The starting design is a nanobody that sits against a cyclic nucleotide-binding domain-containing protein from Actinomadura, reaching a patch of helices and strands mainly through CDR2.

Target sequence: MAEPHRAALAATADAVAAPAGHRFFEEGDPAQRFWLLRSGKVALDLQVPGRGAVVVETLPASSMLGWSWLFPPHRWRFGAVAAAPVTAFRFDGRRVRELCAADLRLGYDLLLRFGAVMLDRLMATRVRMLDLYAHPEELR

Starting nanobody: EVQLQASGGGLVQAGGSLRLSCAASRSIPLNADFGWYRQAPGKQRELVASIFGFILTNYPDSVKGRFAISRDNAENTVYLQMNSLKPEDTAVYYCNTKDSSGREFWGQGTQVTVSS

Structure prediction before any mutation:
Amino acid sequence: MAEPHRAALAATADAVAAPAGHRFFEEGDPAQRFWLLRSGKVALDLQVPGRGAVVVETLPASSMLGWSWLFPPHRWRFGAVAAAPVTAFRFDGRRVRELCAADLRLGYDLLLRFGAVMLDRLMATRVRMLDLYAHPEELR
Amino acid sequence: EVQLQASGGGLVQAGGSLRLSCAASRSIPLNADFGWYRQAPGKQRELVASIFGFILTNYPDSVKGRFAISRDNAENTVYLQMNSLKPEDTAVYYCNTKDSSGREFWGQGTQVTVSS
């Protein structure tokens, strides 16, 4: 990534901390931020009728939290809550989108990098689903 | 287990430049944390550059503006561009990364020698 592009992205971020139990966002909320987790864990959840909030994935340190800010309609597809005390860098997703629109080379490079991160997570999720599907479902 | 290999050191005259490489033995997540450190004889190891993800860099004042960390995800390689080198930059240079559990992985060092 070109140094001016990296510097422009870095300027949209600030350091934040959250205690365990802090809710970063709710499913369906406007998605205008994202985080790079430094320490702690964040649980992603969905509201399931008849079951309440169900954790679908837990993100460890060095994970990117939040993708829905980048794509229309910019609304969270799941909720996120701190499963432990968290430190992170928080990015202004609106500002990042504006930077990408103003400089298409930045936008292209950023999308390739975020695409690679998303692809890795997709592959990991598919492996977990295959493992769960292969488990015997017979009762004792 | 990730193994890191630092390379690109050597002898250079003051005012010169070197580019160090840190190659990872396995694919490393794009948003991983990487650091370059150096240790001169009789001194403690010190951070000279870090990159969190591919965006957030940090440098101590002693090298700020002269050193630049960068990452090539296609090659699982992190670089340290060192410009305007001074004799005080003479040291063994190491790279490290951390996994999601906070375990640190260190590379073998590469010697950088800056002559006047």
């Amino acid at each position: 990534m070109a140094e001016p592009h990296r510097a422009a992205l870095a300027a949209t971020a600030d350091a934040v901390a959250a205690p365990a139990g802090h809710r970063f966002f709710e499913e369906g909320d406007p998605a205008q931020r994202f985080w790079l987790l430094r320490s702690g864990k964040v649980a992603l959840d969905l509201q399931v009728p008849g079951r309440g909030a169900v954790v679908v994935e837990t993100l460890p340190a060095s994970s990117m939290l939040g993708w829905s800010w980048l794509f229309p309609p910019h609304r969270w597809r799941f909720g996120a809550v701190a499963a432990a005390p968290v430190t992170a860098f928080r990015f202004d997703g609106r500002r990042v989108r504006e930077l990408c629109a103003a400089d298409l080379r930045l936008g292209y490079d950023l999308l390739l990098r975020f695409g690679a991160v998303m692809l890795d997570r997709l592959m990991a999720t598919r492996v977990r689903m295959l493992d769960l599907y292969a488990h015997p479902e017979e009762l004792r | 287990e990730v193994q890191l290999q630092a390379s690109g050191g050597g002898l250079v005259q003051a005012g010169g430049s070197l580019r160090l490489s840190c190659a990872a033995s396995r694919s490393i997540p794009l948003n991983a944390d990487f650091g370059w450190y150096r240790q001169a004889p009789g001194k403690q190891r010190e951070l000279v550059a870090s990159i969190f993800g591919f965006i957030l860099t940090n440098y101590p004042d002693s090298v700020k503006g002269r050193f630049a960390i960068s990452r090539d995800n296609a090659e699982n390689t992190v670089y340290l561009q060192m410009n305007s080198l001074k004799p005080e930059d003479t040291a063994v240079y190491y790279c490290n990364t951390k996994d999601s559990s906070g375990r640190e992985f260190w590379g073998q060092g590469t010697q950088v020698t800056v002559s006047s």

Numbering is sequential along each chain and follows no antibody scheme. In CDR2, Phe52 lies on the target's strands, Phe54 meets its helix around Phe114, Ile55 and Leu56 cover its Ala10 and Phe91, and Thr57 hydrogen-bonds to its Arg6. In CDR1, Leu30 rests on target Arg113 and Val117, and Asn31 hydrogen-bonds to the backbone of target Ser62. All structures and binding effects here are computational predictions that experiments would have to verify. Each round is compared with the baseline, the best design up to that point.

Round 1, Phe52Lys+Ile55Arg, ranks far lower than the start and yields no reliable pose. Phe52 had covered target Leu36, Leu37, Arg38, Ser62 and Phe89, and Ile55 had met target Leu9, Ala10 and Phe91. Positive charges probably suit these largely nonpolar, arginine-flanked surfaces poorly.

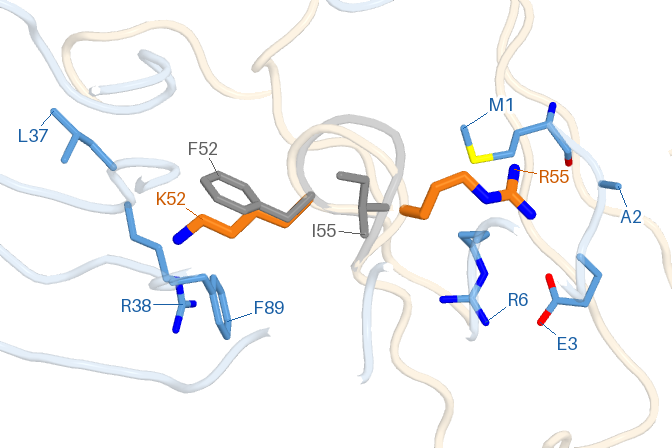
Phe52Lys+Ile55Arg overlaid on the earlier pose near target Arg6, Arg38 and Phe89, with old side chains gray, new ones orange and target residues blue. In every panel, a dashed line is a polar contact in that particular model; the text follows the consensus of the predictions, so the two can differ.

Round 2, Phe52Leu+Gly53Trp, ranks higher and becomes the baseline. Where glycine made no lasting contact, Trp53 spans target Leu36, Ser62, Ser63, Met64, Phe114 and Val117 and hydrogen-bonds to the Ser62 backbone. Leu52 keeps only target Phe89, and Ser100 in CDR3 leaves target Pro60. The broad indole, bridging strands and helix, plausibly outweighs these losses.

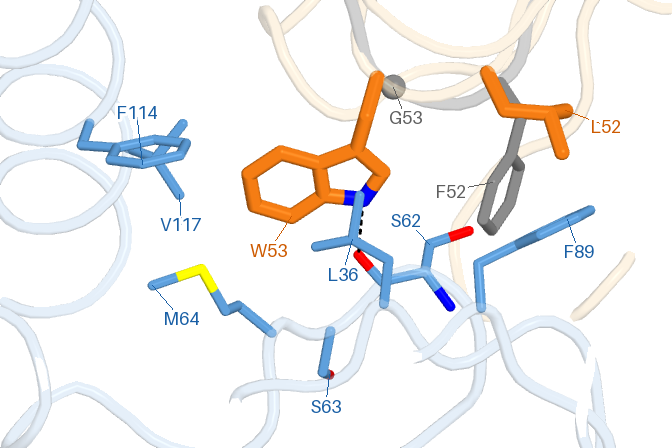
Phe52Leu+Gly53Trp beside target Leu36, Ser62, Met64, Phe89 and Phe114.

Phe34Met+Leu56Ile ranks higher in round 3, and both swaps are carried forward. Binder position 34 has no stable target contact with either side chain, while Ile56 meets the same target Ala10, Phe89 and Phe91 as leucine did. The contacts leave the gain unexplained.

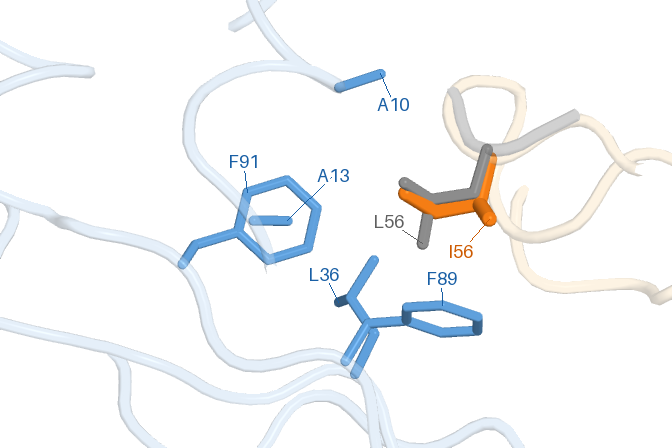
Leu56Ile beside target Ala10, Phe89 and Phe91.

In round 4, Trp53Phe+Phe54Ile ranks far lower. Phe53 retains the nonpolar partners but loses target Ser62 and Ser63, including the hydrogen bond. Ile54 keeps target Arg113 while giving up Met1, Leu110 and Phe114. Both side chains remain hydrophobic, suggesting that size and shape also matter here.

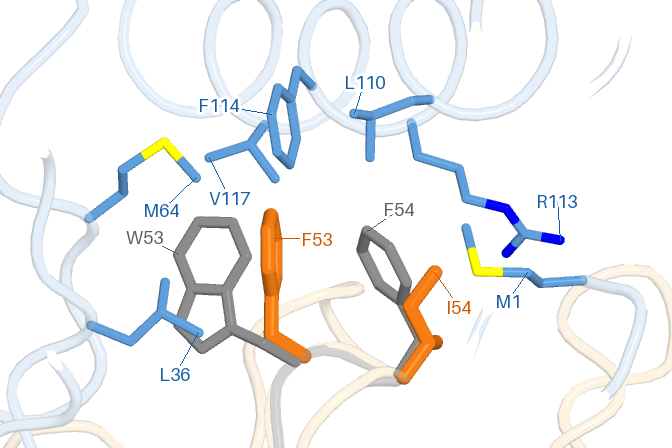
Trp53Phe+Phe54Ile among target Met64, Leu110, Arg113 and Phe114.

Ile55Thr+Thr57Lys, in round 5, ranks much lower, and the nanobody cannot be placed with confidence. Threonine would offer less nonpolar surface to target Leu9, Ala10 and Phe91, and lysine would bring a like charge beside target Arg6. Either could be responsible.

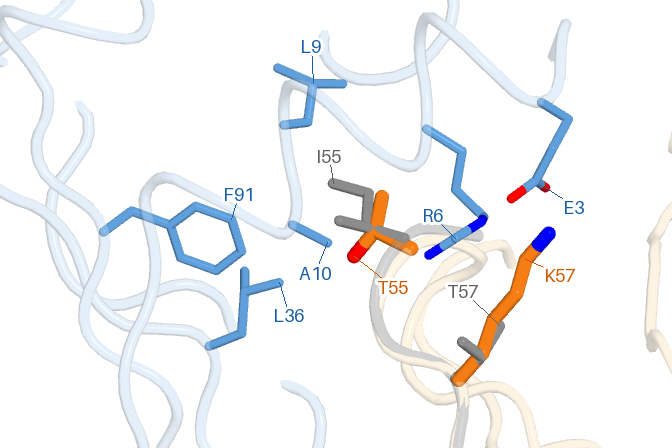
Ile55Thr+Thr57Lys overlaid on the earlier pose near target Arg6, Leu9 and Phe91.

Round 6 tries Leu52Phe+Ile56Phe and ranks about level, so the baseline stands. Phe52 regains its broad strand contacts and Phe56 adds target Ala13, while Trp53 loses target Ser63. The wider coverage brings no net benefit, possibly because the swaps offset each other.

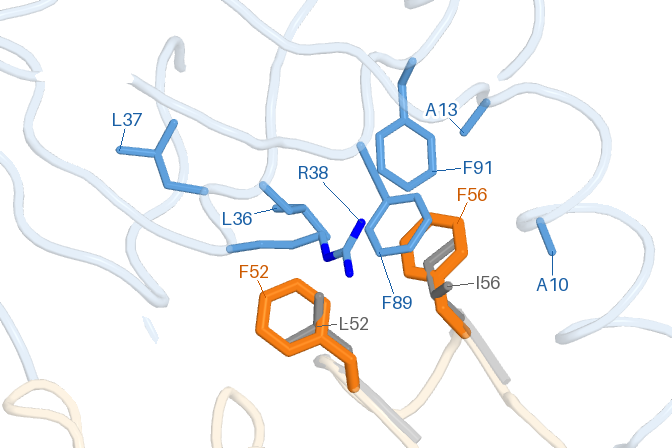
Leu52Phe+Ile56Phe beside target Ala13, Arg38, Phe89 and Phe91.

With Leu30Ile+Ser100Asp in round 7, the ranking is essentially unchanged and neither swap is kept. Ile30 lies on target Arg113 and Val117 as leucine does, and binder position 100 only grazes target Ala61 and Ser62 either way. A conservative swap and a peripheral one seem easily tolerated.

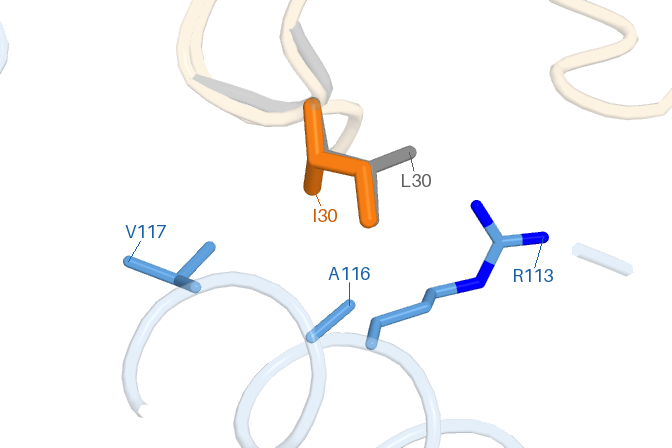
Leu30Ile against target Arg113, Ala116 and Val117.

Round 8, Ile51Gln+Trp53Val, ranks far lower. Valine reaches only target Leu36 and Met64, losing the helix contacts and the Ser62 hydrogen bond, although Leu52 picks up target Arg38. Binder position 51 stays marginal to the interface, so the missing indole is the likelier cause, though glutamine could also unsettle the loop.

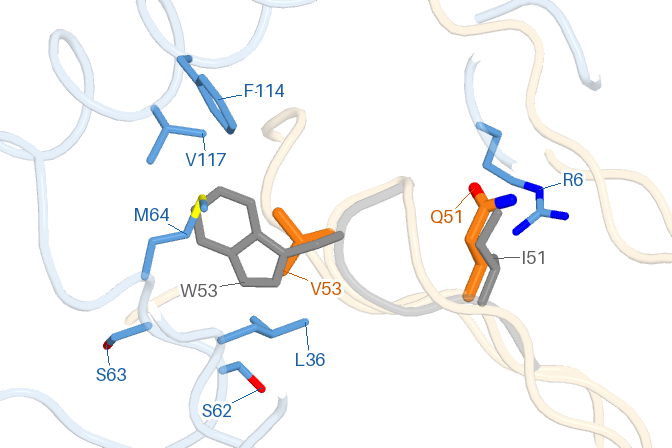
Ile51Gln+Trp53Val with target Arg6, Leu36, Ser62 and Met64.

Phe54Tyr+Ile56Trp ranks much lower in round 9, with no dependable pose. Tyrosine would add a hydroxyl where Phe54 meets target Leu110 and Phe114, and tryptophan would need more room than Ile56 occupies over target Ala10, Phe89 and Phe91. A buried polar group and crowding are both possible explanations.

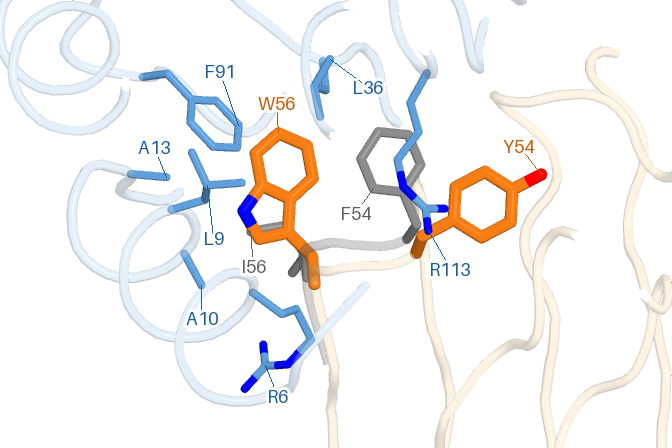
Phe54Tyr+Ile56Trp overlaid on the earlier pose near target Ala10, Phe91 and Arg113.

In round 10, Leu52Ile+Phe54Met ranks far lower. Ile52 preserves the contact with target Phe89, but Met54 loses target Met1, Leu110 and Phe114, holding only Arg113. A flexible chain appears to be a poor substitute for the flat ring.

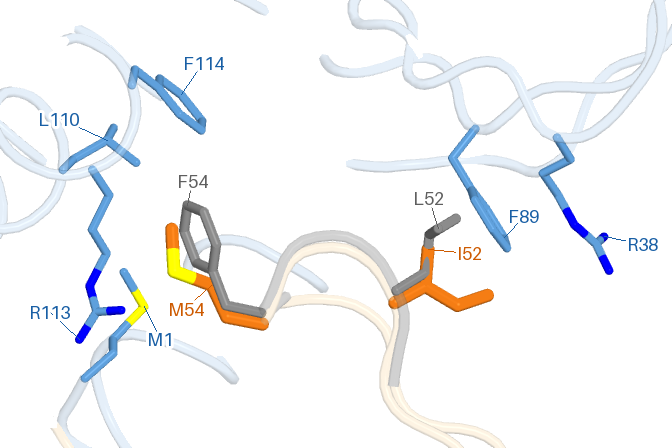
Leu52Ile+Phe54Met beside target Phe89, Leu110, Arg113 and Phe114.

Round 11 introduces Leu30Tyr+Ile55Tyr, which ranks much lower and leaves the pose uncertain. Both swaps replace aliphatic side chains with larger phenolic rings. The space that Ile55 fills among target Leu9, Ala10 and Phe91 may be too tight for one, although Tyr30 could contribute.

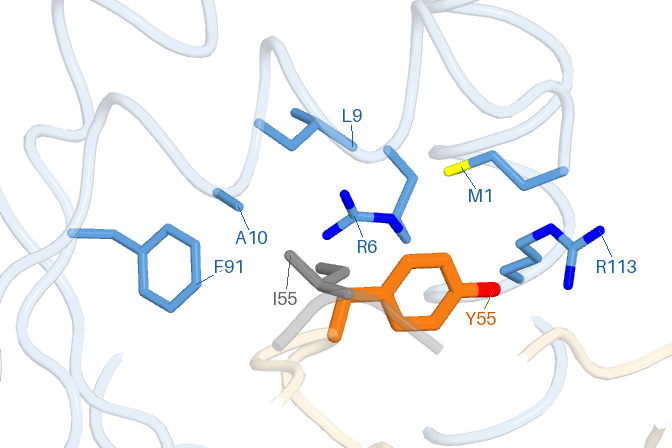
Ile55Tyr overlaid on the earlier pose near target Leu9, Ala10 and Phe91.

Leu52Thr+Phe54Leu ranks far lower in round 12, and no convincing placement emerges. Threonine would present less nonpolar surface to target Phe89, while leucine removes the ring that lay against target Leu110 and Phe114. Their effects cannot be separated.

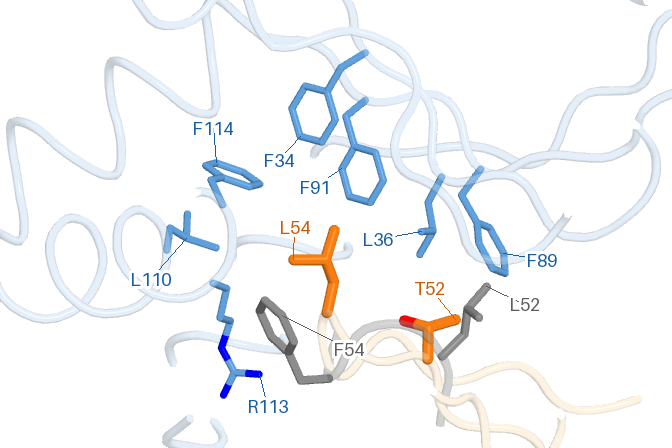
Leu52Thr+Phe54Leu with target Phe89, Leu110, Arg113 and Phe114.

Round 13, Leu30Tyr+Ile51Trp, ranks far lower. Tyr30 trades target Val117 for Leu112, Trp51 presses on target Arg6, and the nanobody shifts. Its Asn31 loses the hydrogen bond to target Ser62, and its Trp53 no longer rests on target Ser62 and Ser63. New contacts, including hydrogen bonds from binder Asp33 to target Ser62 and from the Trp53 backbone to target Arg113, apparently do not compensate.

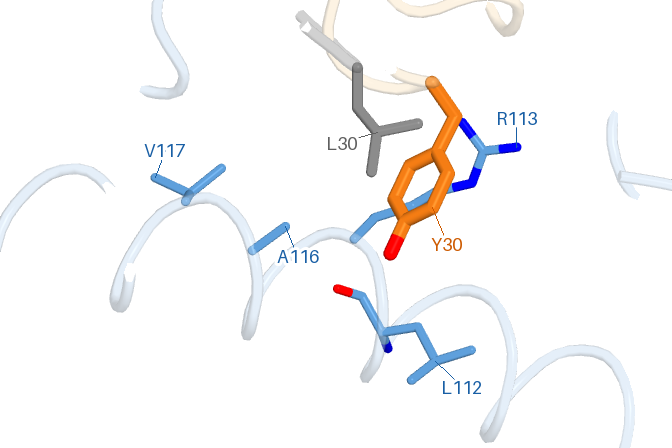
Leu30Tyr beside target Leu112, Arg113 and Val117.

Trp53Gln+Ser100Arg ranks lower in round 14. Gln53 keeps target Leu36 and the hydrogen bond to the Ser62 backbone but sheds the other indole contacts, while Arg100 stays at the fringe. Binder Asp33 replaces Asn31 as a partner of target Ser62. The drop is milder than in the Phe53 and Val53 designs, hinting that the bond from position 53 matters, though each design carries a different second swap.

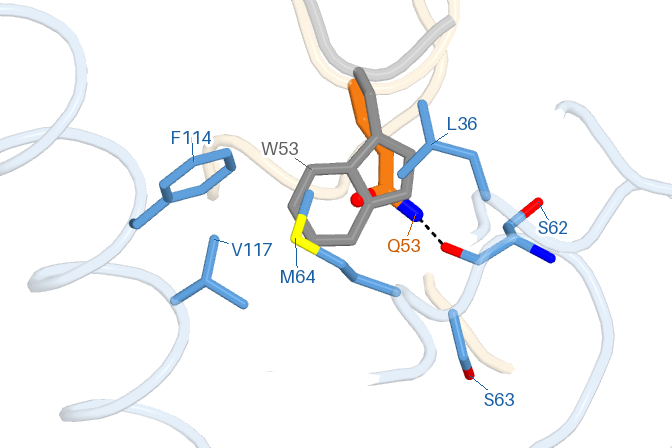
Trp53Gln among target Leu36, Ser62, Met64 and Phe114.

In round 15, Ile55Thr+Ser100Asn ranks much lower and gives no trustworthy pose. Ser100 hardly reaches the target and has already tolerated aspartate. Suspicion therefore falls on Thr55, which would put a hydroxyl into the nonpolar patch at target Leu9, Ala10 and Phe91.

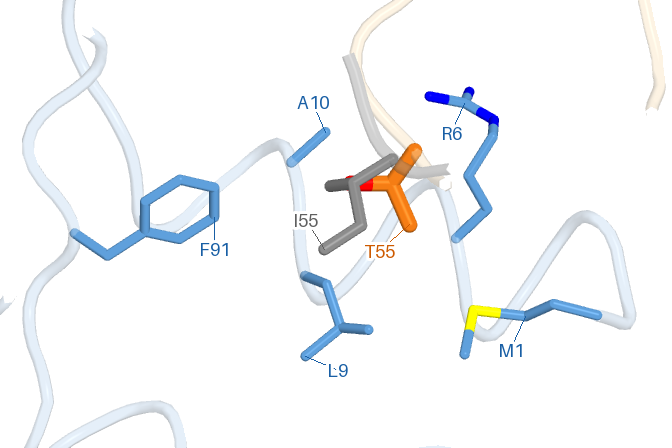
Ile55Thr overlaid on the earlier pose near target Arg6, Leu9 and Phe91.

Round 16, Phe54Leu+Thr57Pro, ranks far lower, again without a well-defined pose. The ring facing target Phe114 is gone, and proline removes the hydroxyl beside target Arg6 while restricting the backbone, which may distort CDR2.

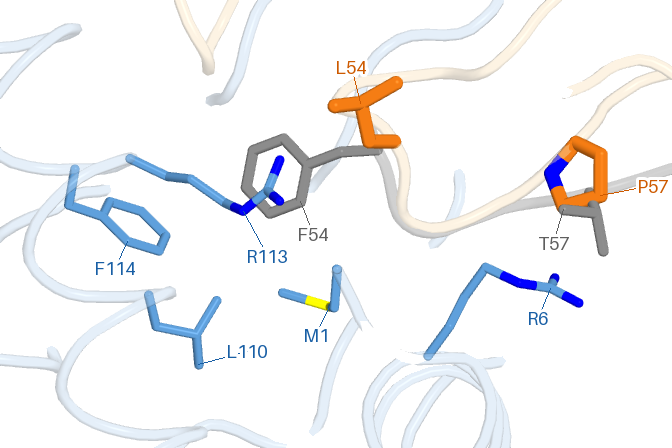
Phe54Leu+Thr57Pro with target Arg6, Leu110, Arg113 and Phe114.

Leu52Phe+Glu104Asp ranks higher in round 17 and becomes the baseline. Phe52 extends from target Phe89 to Leu36, Leu37, Arg38 and Ser62, and Ile55 gains target Phe114. Binder position 104 makes no persistent contact before or after, so the restored ring is the more plausible contributor, though it is not tested alone. On that reading, Phe56 may have cancelled a similar benefit in round 6.

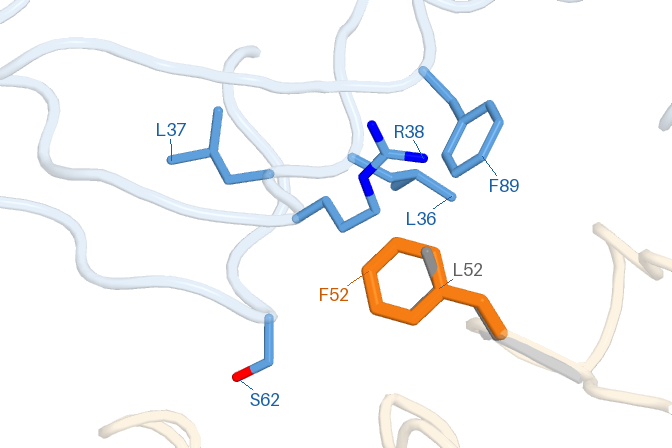
Leu52Phe against target Leu36, Leu37, Arg38, Ser62 and Phe89.

In round 18, Phe54Leu+Thr57Ser ranks far lower than this new baseline. Leu54 holds only target Arg113, losing Met1, Leu110 and Phe114. Ser57 merely brushes target Arg6, where threonine had offered both packing and a hydrogen bond. Both losses may contribute.

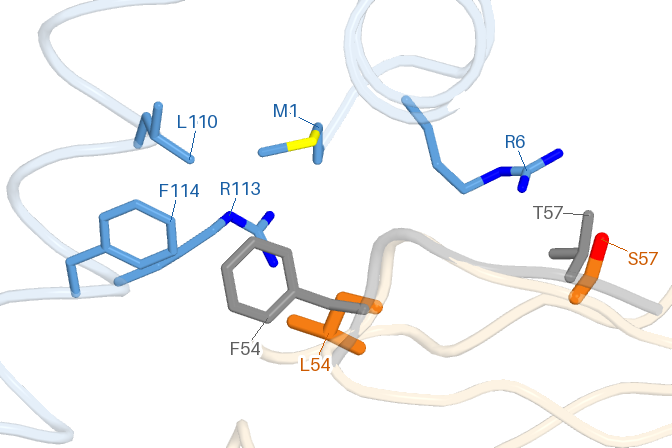
Phe54Leu+Thr57Ser beside target Arg6, Leu110, Arg113 and Phe114.

The best design overall comes from round 17. It carries Phe34Met+Gly53Trp+Leu56Ile+Glu104Asp, ranks far higher than the start and has a confidently predicted interface, which includes a hydrogen bond from framework Asn73 to target Arg113.

Final nanobody: EVQLQASGGGLVQAGGSLRLSCAASRSIPLNADMGWYRQAPGKQRELVASIFWFIITNYPDSVKGRFAISRDNAENTVYLQMNSLKPEDTAVYYCNTKDSSGRDFWGQGTQVTVSS

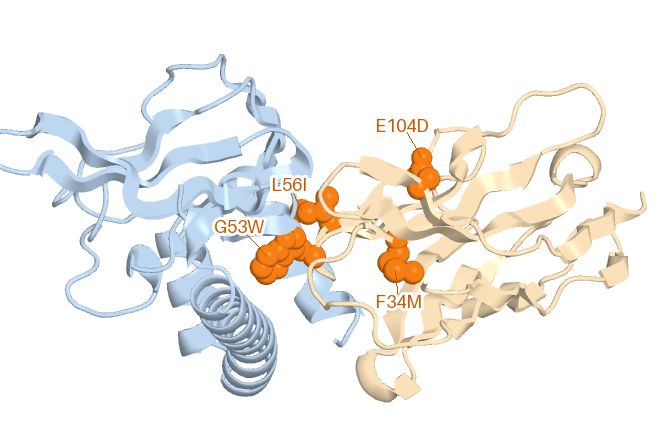
The final complex, with the target pale blue, the binder pale orange and side chains that differ from the start as orange spheres.

For this target, the predictions favor a hydrophobic CDR2 stretch with three consecutive aromatics: Phe52 across the target's strands, Trp53 bridging strands and helix while hydrogen-bonding to the target's Ser62 backbone, and Phe54 against its Leu110 and Phe114. Branched aliphatic side chains, Ile55 and Ile56, suit the surface around target Ala10 and Phe91. At the edges, the favored binder keeps leucine or isoleucine at 30 and the hydrogen bonds of Asn31 and Thr57, with little direct contact from CDR3.

With the caveat that all swaps come in pairs, the predictions disfavor shrinking Trp53, replacing Phe54 even with another hydrophobic residue, and placing polar or bulky side chains at 55. They also weigh against positive charge at binder positions 52, 55 and 57, tyrosine at 30, and tryptophan at 51 or 56.